Substitutions in a minibinder against an archaeal SCP2 domain-containing protein

Target, an SCP2 domain-containing protein from Archaea: MTDLITVFEPICREVEGQIKGALGGLAGIVVKSYLPQHWIFVTETETVTFAVDSKGNASVANGTSASPDVIIGIDHKYLTEALKTRTRPSFDPKTFDLKFHTAKGRTAFNFIRKRLGL

Starting binder: SIEEDIRRLLRDMNRRLLEGREDPEEIIMDFKRKVARAFRRHNEPEEEFRRVVRAVNLVIRIVREIFGLEGEQ

All structures and outcomes below are computed predictions, and none has been verified by measurement.

Variant 1. The binder receives p.Glu3Tyr/p.Ile66Leu. Glu3, in helix 1, grazes target Leu26, while Ile66, in helix 3, rests against target Tyr34, Thr107 and Phe111. Predicted affinity rises, and this variant becomes the parent sequence. Tyr3 makes no stable contact, whereas Leu66 keeps all three neighbours and adds a backbone hydrogen bond to target Asn110. Binder Ile62 gains target Phe111, and binder Arg7 loses target Leu26. Leucine may fit this partly aromatic patch better, although the two substitutions are not separated here.

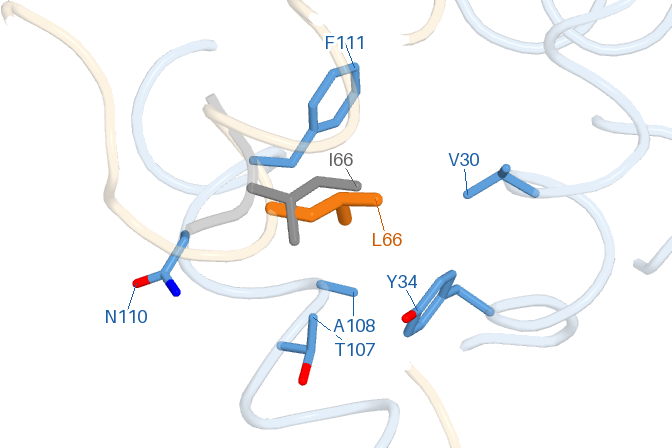
Binder p.Ile66Leu, with the old side chain in gray, the new one in orange, and target residues including Tyr34, Thr107, Asn110 and Phe111 in blue. Throughout, dashed lines are the polar contacts of just the one model drawn; a bond that most other predictions lack is treated as absent in the text.

Variant 2. In helix 1, p.Asn14Thr replaces an amide that lies against target Val30 and hydrogen-bonds to target Ser33 and the Ile29 backbone. The substitution is predicted to be harmful and is not kept. Thr14 only brushes these three residues, though binder Ile6 gains contact with target Leu26. Threonine is polar too, but its hydroxyl probably sits too close to the helix to reach the same partners.

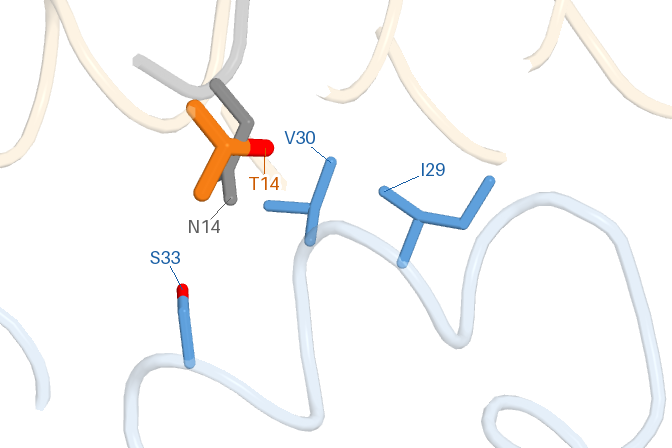
Binder p.Asn14Thr beside target Ile29, Val30 and Ser33.

Variant 3. The pair p.Leu10Met/p.Leu66Gln alters two binder leucines. Leu10, in helix 1, touches target Leu26 and Ile29, and Leu66 meets target Tyr34, Thr107, Asn110 and Phe111. Predicted affinity falls sharply, so the parent sequence stands. Met10 keeps both contacts, but Gln66 retains only Thr107 and the backbone bond to Asn110. Among other shifts, binder Leu18 leaves target Ser33 and Tyr34, and binder Arg61 approaches the similarly charged target Arg115. A polar amide likely suits the two aromatic rings poorly, though methionine may share the blame.

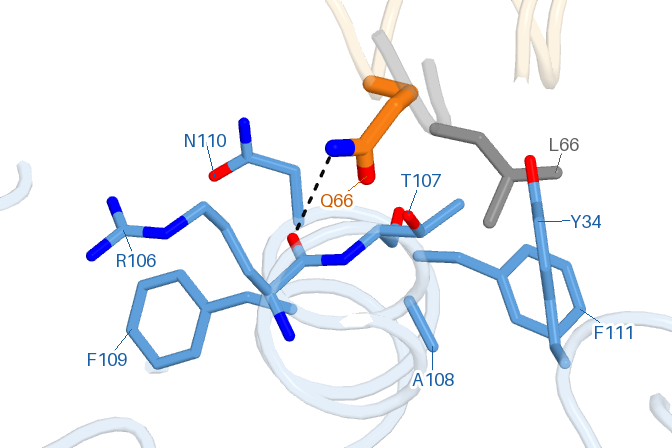
Binder p.Leu66Gln with target Tyr34, Thr107, Asn110 and Phe111.

Variant 4. With p.Ile62Val, one carbon is removed from a helix 3 side chain that contacts target Val31 and Phe111. Predicted affinity falls, and isoleucine stays. Val62 makes only glancing contact with target Ala27, Val31 and Phe111, and the backbone bond from binder Leu66 to target Asn110 disappears. Both side chains are hydrophobic and branched at the beta carbon, so the loss probably reflects valine's shorter reach.

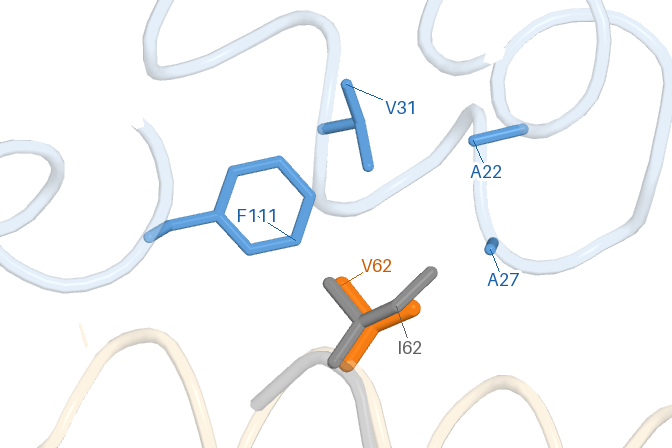
Binder p.Ile62Val among target Ala22, Ala27, Val31 and Phe111.

Variant 5. The substitutions are p.Leu18Glu/p.Glu65Met. Leu18, in helix 1, lies on target Ser33 and Tyr34, while Glu65, in helix 3, touches target Phe111 and forms a salt bridge with target Arg115. Together they are predicted to be severely damaging, and neither is kept. The binder can no longer be placed reliably, so its new contacts are unknown. Adding a charge beside an aromatic ring, removing the salt bridge, or both could be responsible.

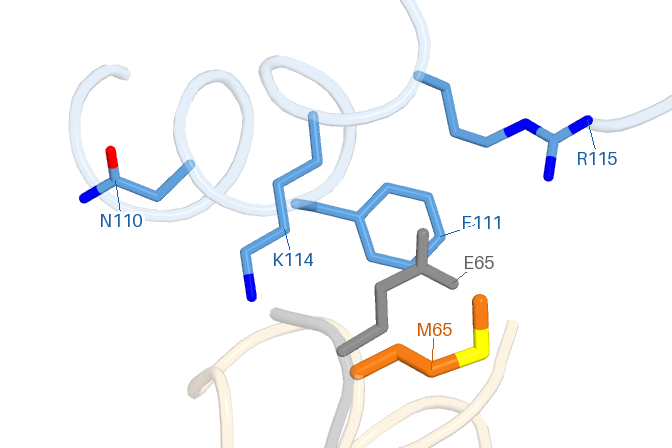
Binder p.Glu65Met near target Asn110, Phe111, Lys114 and Arg115.

Variant 6. In p.Leu10Ile/p.Glu65Asn, the binder leucine on target Leu26 and Ile29 changes along with the glutamate on target Phe111 and Arg115. The combination is predicted to be harmful and is set aside. Ile10 preserves both contacts, and binder Arg11 now reaches target Ile29. Asn65 still touches Phe111 but, being neutral, forms no salt bridge. That loss is the likelier cause, although a cost from Ile10 cannot be excluded.

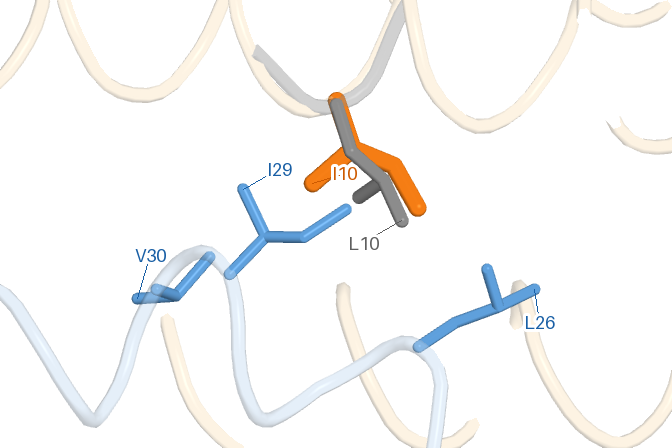
Binder p.Leu10Ile beside target Leu26, Ile29 and Val30.

Variant 7. The single substitution p.Glu65Lys reverses the charge of the binder residue that leans on target Phe111 and pairs with target Arg115. There is a large fall in predicted affinity, and the parent sequence is unchanged. No dependable binding arrangement emerges. With target Lys114 and Arg115 both nearby, lysine plausibly turns an attraction into a repulsion.

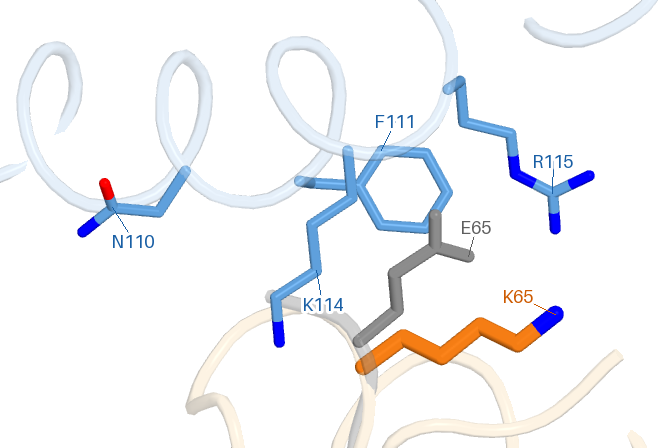
Binder p.Glu65Lys with target Phe111, Lys114 and Arg115.

Variant 8. Both substitutions in p.Ile6Leu/p.Asn14Phe lie in helix 1. Ile6 skims target Leu26, while Asn14 touches target Val30 and hydrogen-bonds to target Ile29 and Ser33. The pair is predicted to be very harmful and is dropped. The modelled complex is too uncertain to give contacts. Phenylalanine cannot replace the amide's hydrogen bonds and may be too bulky for the site, but its effect is not separated from that of Leu6.

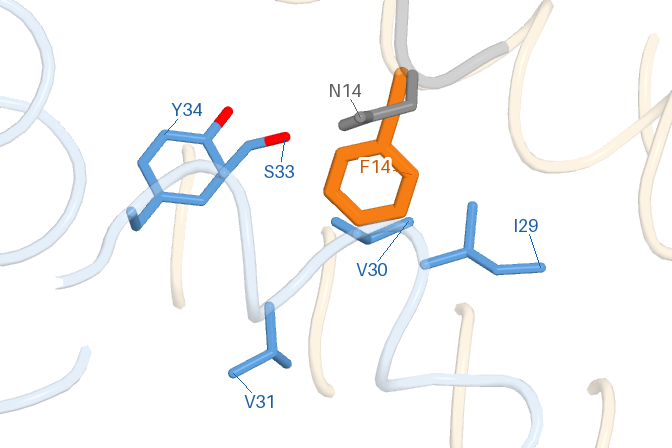
Binder p.Asn14Phe, with the variant overlaid on the earlier design's pose, near target Ile29, Val30, Ser33 and Tyr34.

Variant 9. Here p.Leu66Thr changes the binder leucine that sits against target Tyr34, Thr107 and Phe111 and has a backbone bond to target Asn110. Predicted affinity falls steeply, and leucine is retained. The binder has no well-defined position on the target. Threonine is shorter, more polar and beta-branched, so it probably covers the aromatic patch poorly and may also favor the helix less.

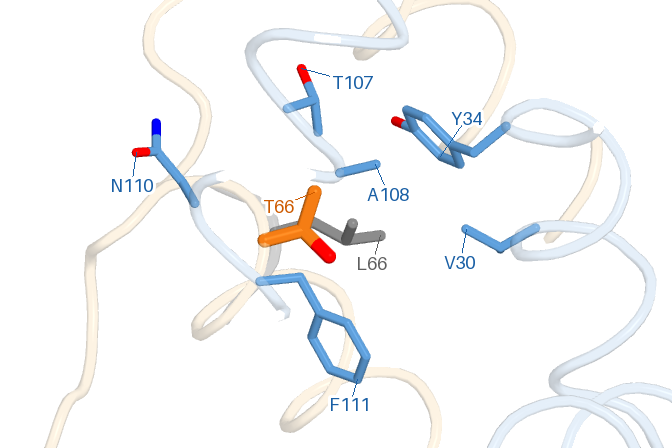
Binder p.Leu66Thr among target Tyr34, Thr107, Ala108 and Phe111.

Variant 10. With p.Glu65Arg, a guanidinium-bearing side chain replaces the binder glutamate that contacts target Phe111 and Arg115. This is predicted to be highly damaging and is not carried forward. The placement of the binder is too doubtful for contacts to be read. Since lysine behaves the same way, positive charge facing the target's basic residues is the likely common problem.

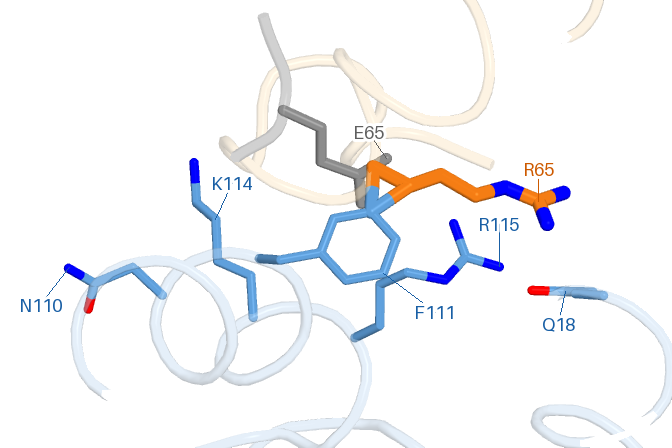
Binder p.Glu65Arg near target Gln18, Phe111, Lys114 and Arg115.

Variant 11. The substitution p.Leu66Val puts another nonpolar residue where the binder meets target Tyr34, Thr107, Asn110 and Phe111. Predicted affinity falls a long way, leaving the parent sequence in place. No trustworthy complex is obtained. Valine resembles threonine in shape but has no hydroxyl, which suggests that hydrophobicity alone is insufficient here and that length or branching also matters.

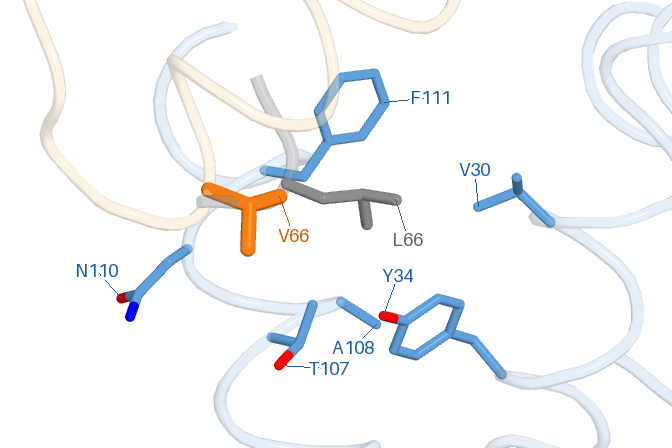
Binder p.Leu66Val with target Val30, Tyr34, Thr107 and Phe111.

Variant 12. The pair p.Leu66Ile/p.Glu70Thr involves binder Leu66, which lies on target Tyr34, Thr107 and Phe111, and the binder loop residue Glu70, which rests against target Lys114 in a salt bridge. It is predicted to be strongly harmful and is discarded. Ile66 keeps the three neighbours but lacks the backbone bond to target Asn110. Thr70 has no lasting contact, and binder Glu65 leaves target Phe111. The missing charge pair and the altered branching may both contribute.

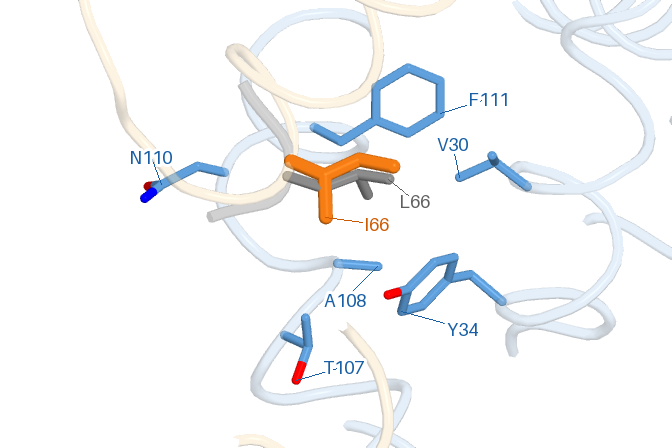
Binder p.Leu66Ile beside target Tyr34, Thr107, Asn110 and Phe111.

Variant 13. In helix 3, p.Ala55Glu places a longer, acidic side chain where alanine touches target Leu26. The substitution is predicted to be advantageous, and Glu55 joins Tyr3 and Leu66 in the parent sequence. Glu55 still lies against Leu26 and now hydrogen-bonds to its backbone. Binder Leu66 gains target Ala108 but loses its bond to target Asn110, and binder Glu65 loses target Phe111. The gain probably comes from glutamate's reach, which lets its carbon stem maintain packing while its carboxylate accepts a hydrogen bond.

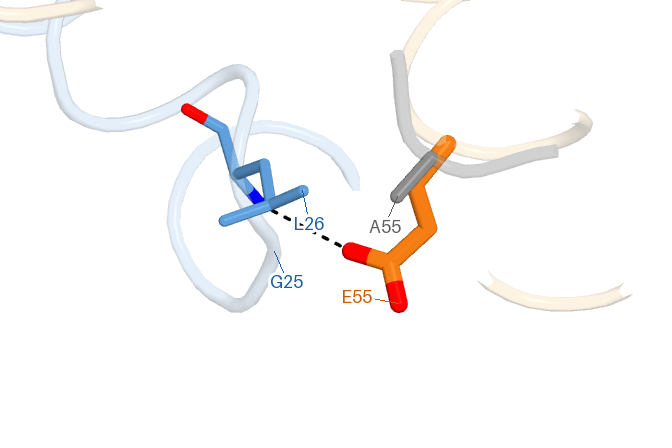
Binder p.Ala55Glu next to target Gly25 and Leu26.

Variant 14. The substitutions p.Ile62Leu/p.Glu70Leu replace the binder isoleucine on target Val31 and Phe111 and the loop glutamate paired with target Lys114. Predicted affinity falls greatly, and neither is adopted. Leu62 keeps Phe111 but trades Val31 for target Val30, while Leu70 finds no consistent partner. Binder Leu66 loses target Ala108, and binder Glu65 regains Phe111. As in variant 12, a large loss accompanies removal of the Lys114 salt bridge, though repacking around position 62 could also explain it.

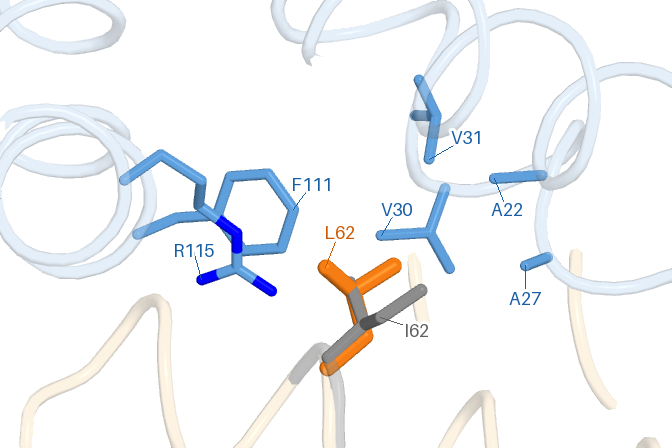
Binder p.Ile62Leu among target Ala27, Val30, Val31 and Phe111.

Variant 15. With p.Phe67Asn, a small amide replaces the helix 3 ring that rests on target Thr107. The change is predicted to be very damaging, so phenylalanine remains. Asn67 makes no persistent contact with the target. The ring's bulk appears important despite its single partner, perhaps because it also supports the neighbouring binder side chains.

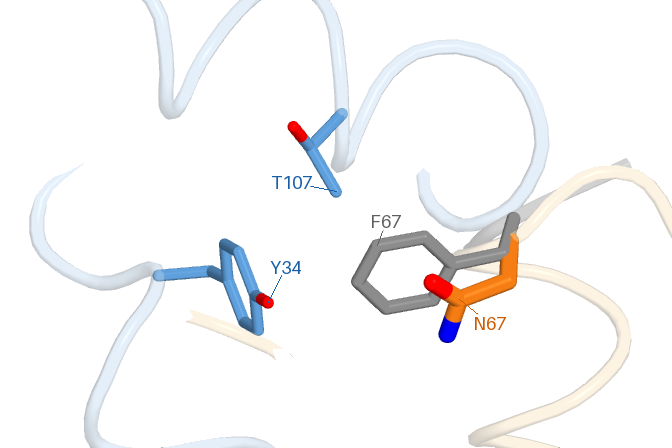
Binder p.Phe67Asn with target Tyr34 and Thr107.

Variant 16. At the same binder position, p.Phe67Tyr adds a hydroxyl to the ring that contacts target Thr107. It is predicted to be tolerated, with essentially no change, and the parent sequence keeps Phe67. Tyr67 holds the Thr107 contact and adds a hydrogen bond to target Tyr34. The ring probably does most of the work, and the new bond may only repay the cost of removing water from the hydroxyl.

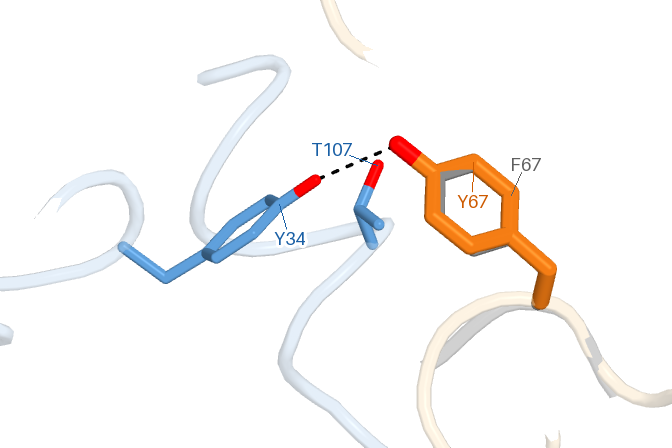
Binder p.Phe67Tyr with target Tyr34 and Thr107.

Variant 17. The substitution p.Asn14Thr is now made with Glu55 present. Binder Asn14 still touches target Val30 and hydrogen-bonds to target Ser33 and the Ile29 backbone. Predicted affinity falls, as in variant 2, and asparagine is kept. Thr14 scarcely reaches any of the three, although binder Glu65 recovers contact with target Phe111. The hydrogen bond at position 55 apparently does not make those at position 14 dispensable.

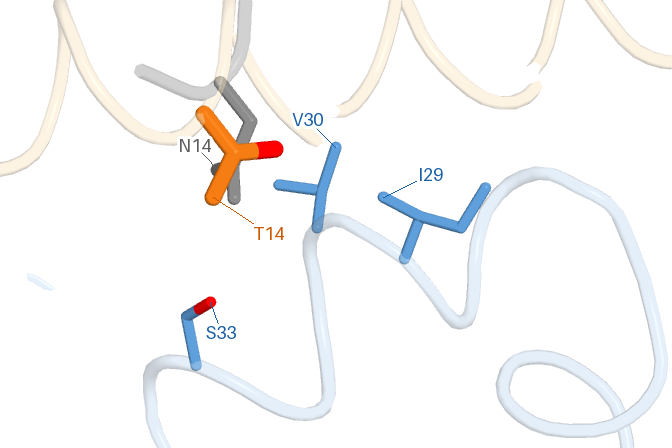
Binder p.Asn14Thr near target Ile29, Val30 and Ser33.

Variant 18. The pair p.Glu55Ala/p.Leu66Ile returns two binder positions to their starting residues. Glu55 contacts target Leu26 and bonds to its backbone, and Leu66 sits among target Tyr34, Thr107, Ala108 and Phe111. The reversion is predicted to be harmful and is not kept. Ala55 only grazes Leu26, and Ile66 misses Ala108. Binder Tyr3, which touches Leu26 in the parent sequence, loses that contact, and binder Ile62 loses target Val31. The lost hydrogen bond and looser packing are both plausible causes, in unknown proportions.

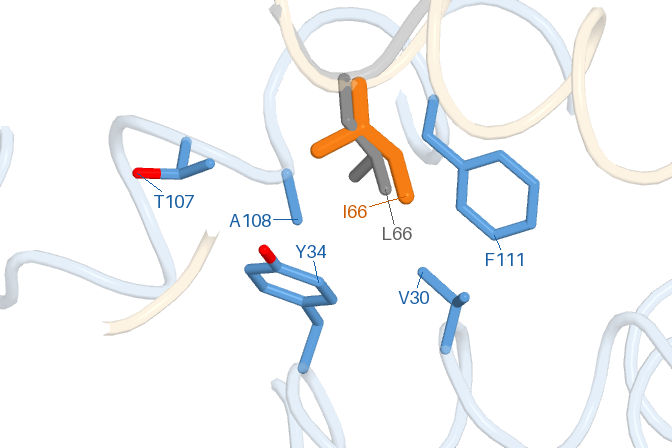
Binder p.Leu66Ile among target Tyr34, Thr107, Ala108 and Phe111.

The best design overall is variant 13, which carries p.Glu3Tyr/p.Ala55Glu/p.Ile66Leu. Its predicted affinity is far above that of the starting binder, and its interface is modelled with confidence.

Final binder: SIYEDIRRLLRDMNRRLLEGREDPEEIIMDFKRKVARAFRRHNEPEEEFRRVVREVNLVIRIVRELFGLEGEQ

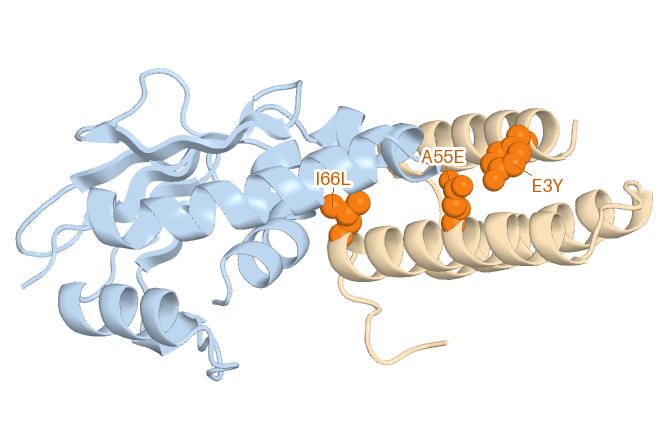
The whole final complex, with the target in pale blue, the binder in pale orange, and side chains that differ from the start as orange spheres.

For this target, the predictions favor a closely fitted hydrophobic face on binder helices 1 and 3. Position 66 does best with leucine against target Tyr34, Thr107, Ala108 and Phe111. Position 62 favors isoleucine, which reaches target Val31 and Phe111, and position 67 favors an aromatic ring on target Thr107, either phenylalanine or tyrosine. Binder Leu10, Leu18, Val59 and Val63 extend this face along the target helix from Leu26 to Ser33, although their individual contributions are untested.

Around that face, the predictions favor polar side chains long enough to reach specific partners. Binder Asn14 hydrogen-bonds to target Ser33 and the Ile29 backbone, and binder Glu55 to the target Leu26 backbone. Binder Glu65 and Glu70 pair with target Arg115 and Lys114 respectively, though the evidence for Glu70 comes only from double substitutions. The predictions argue against positive charge at binder position 65, short or polar residues at 66, a shorter side chain at 62, loss of the ring at 67, and replacements at 14 that give up its hydrogen bonds.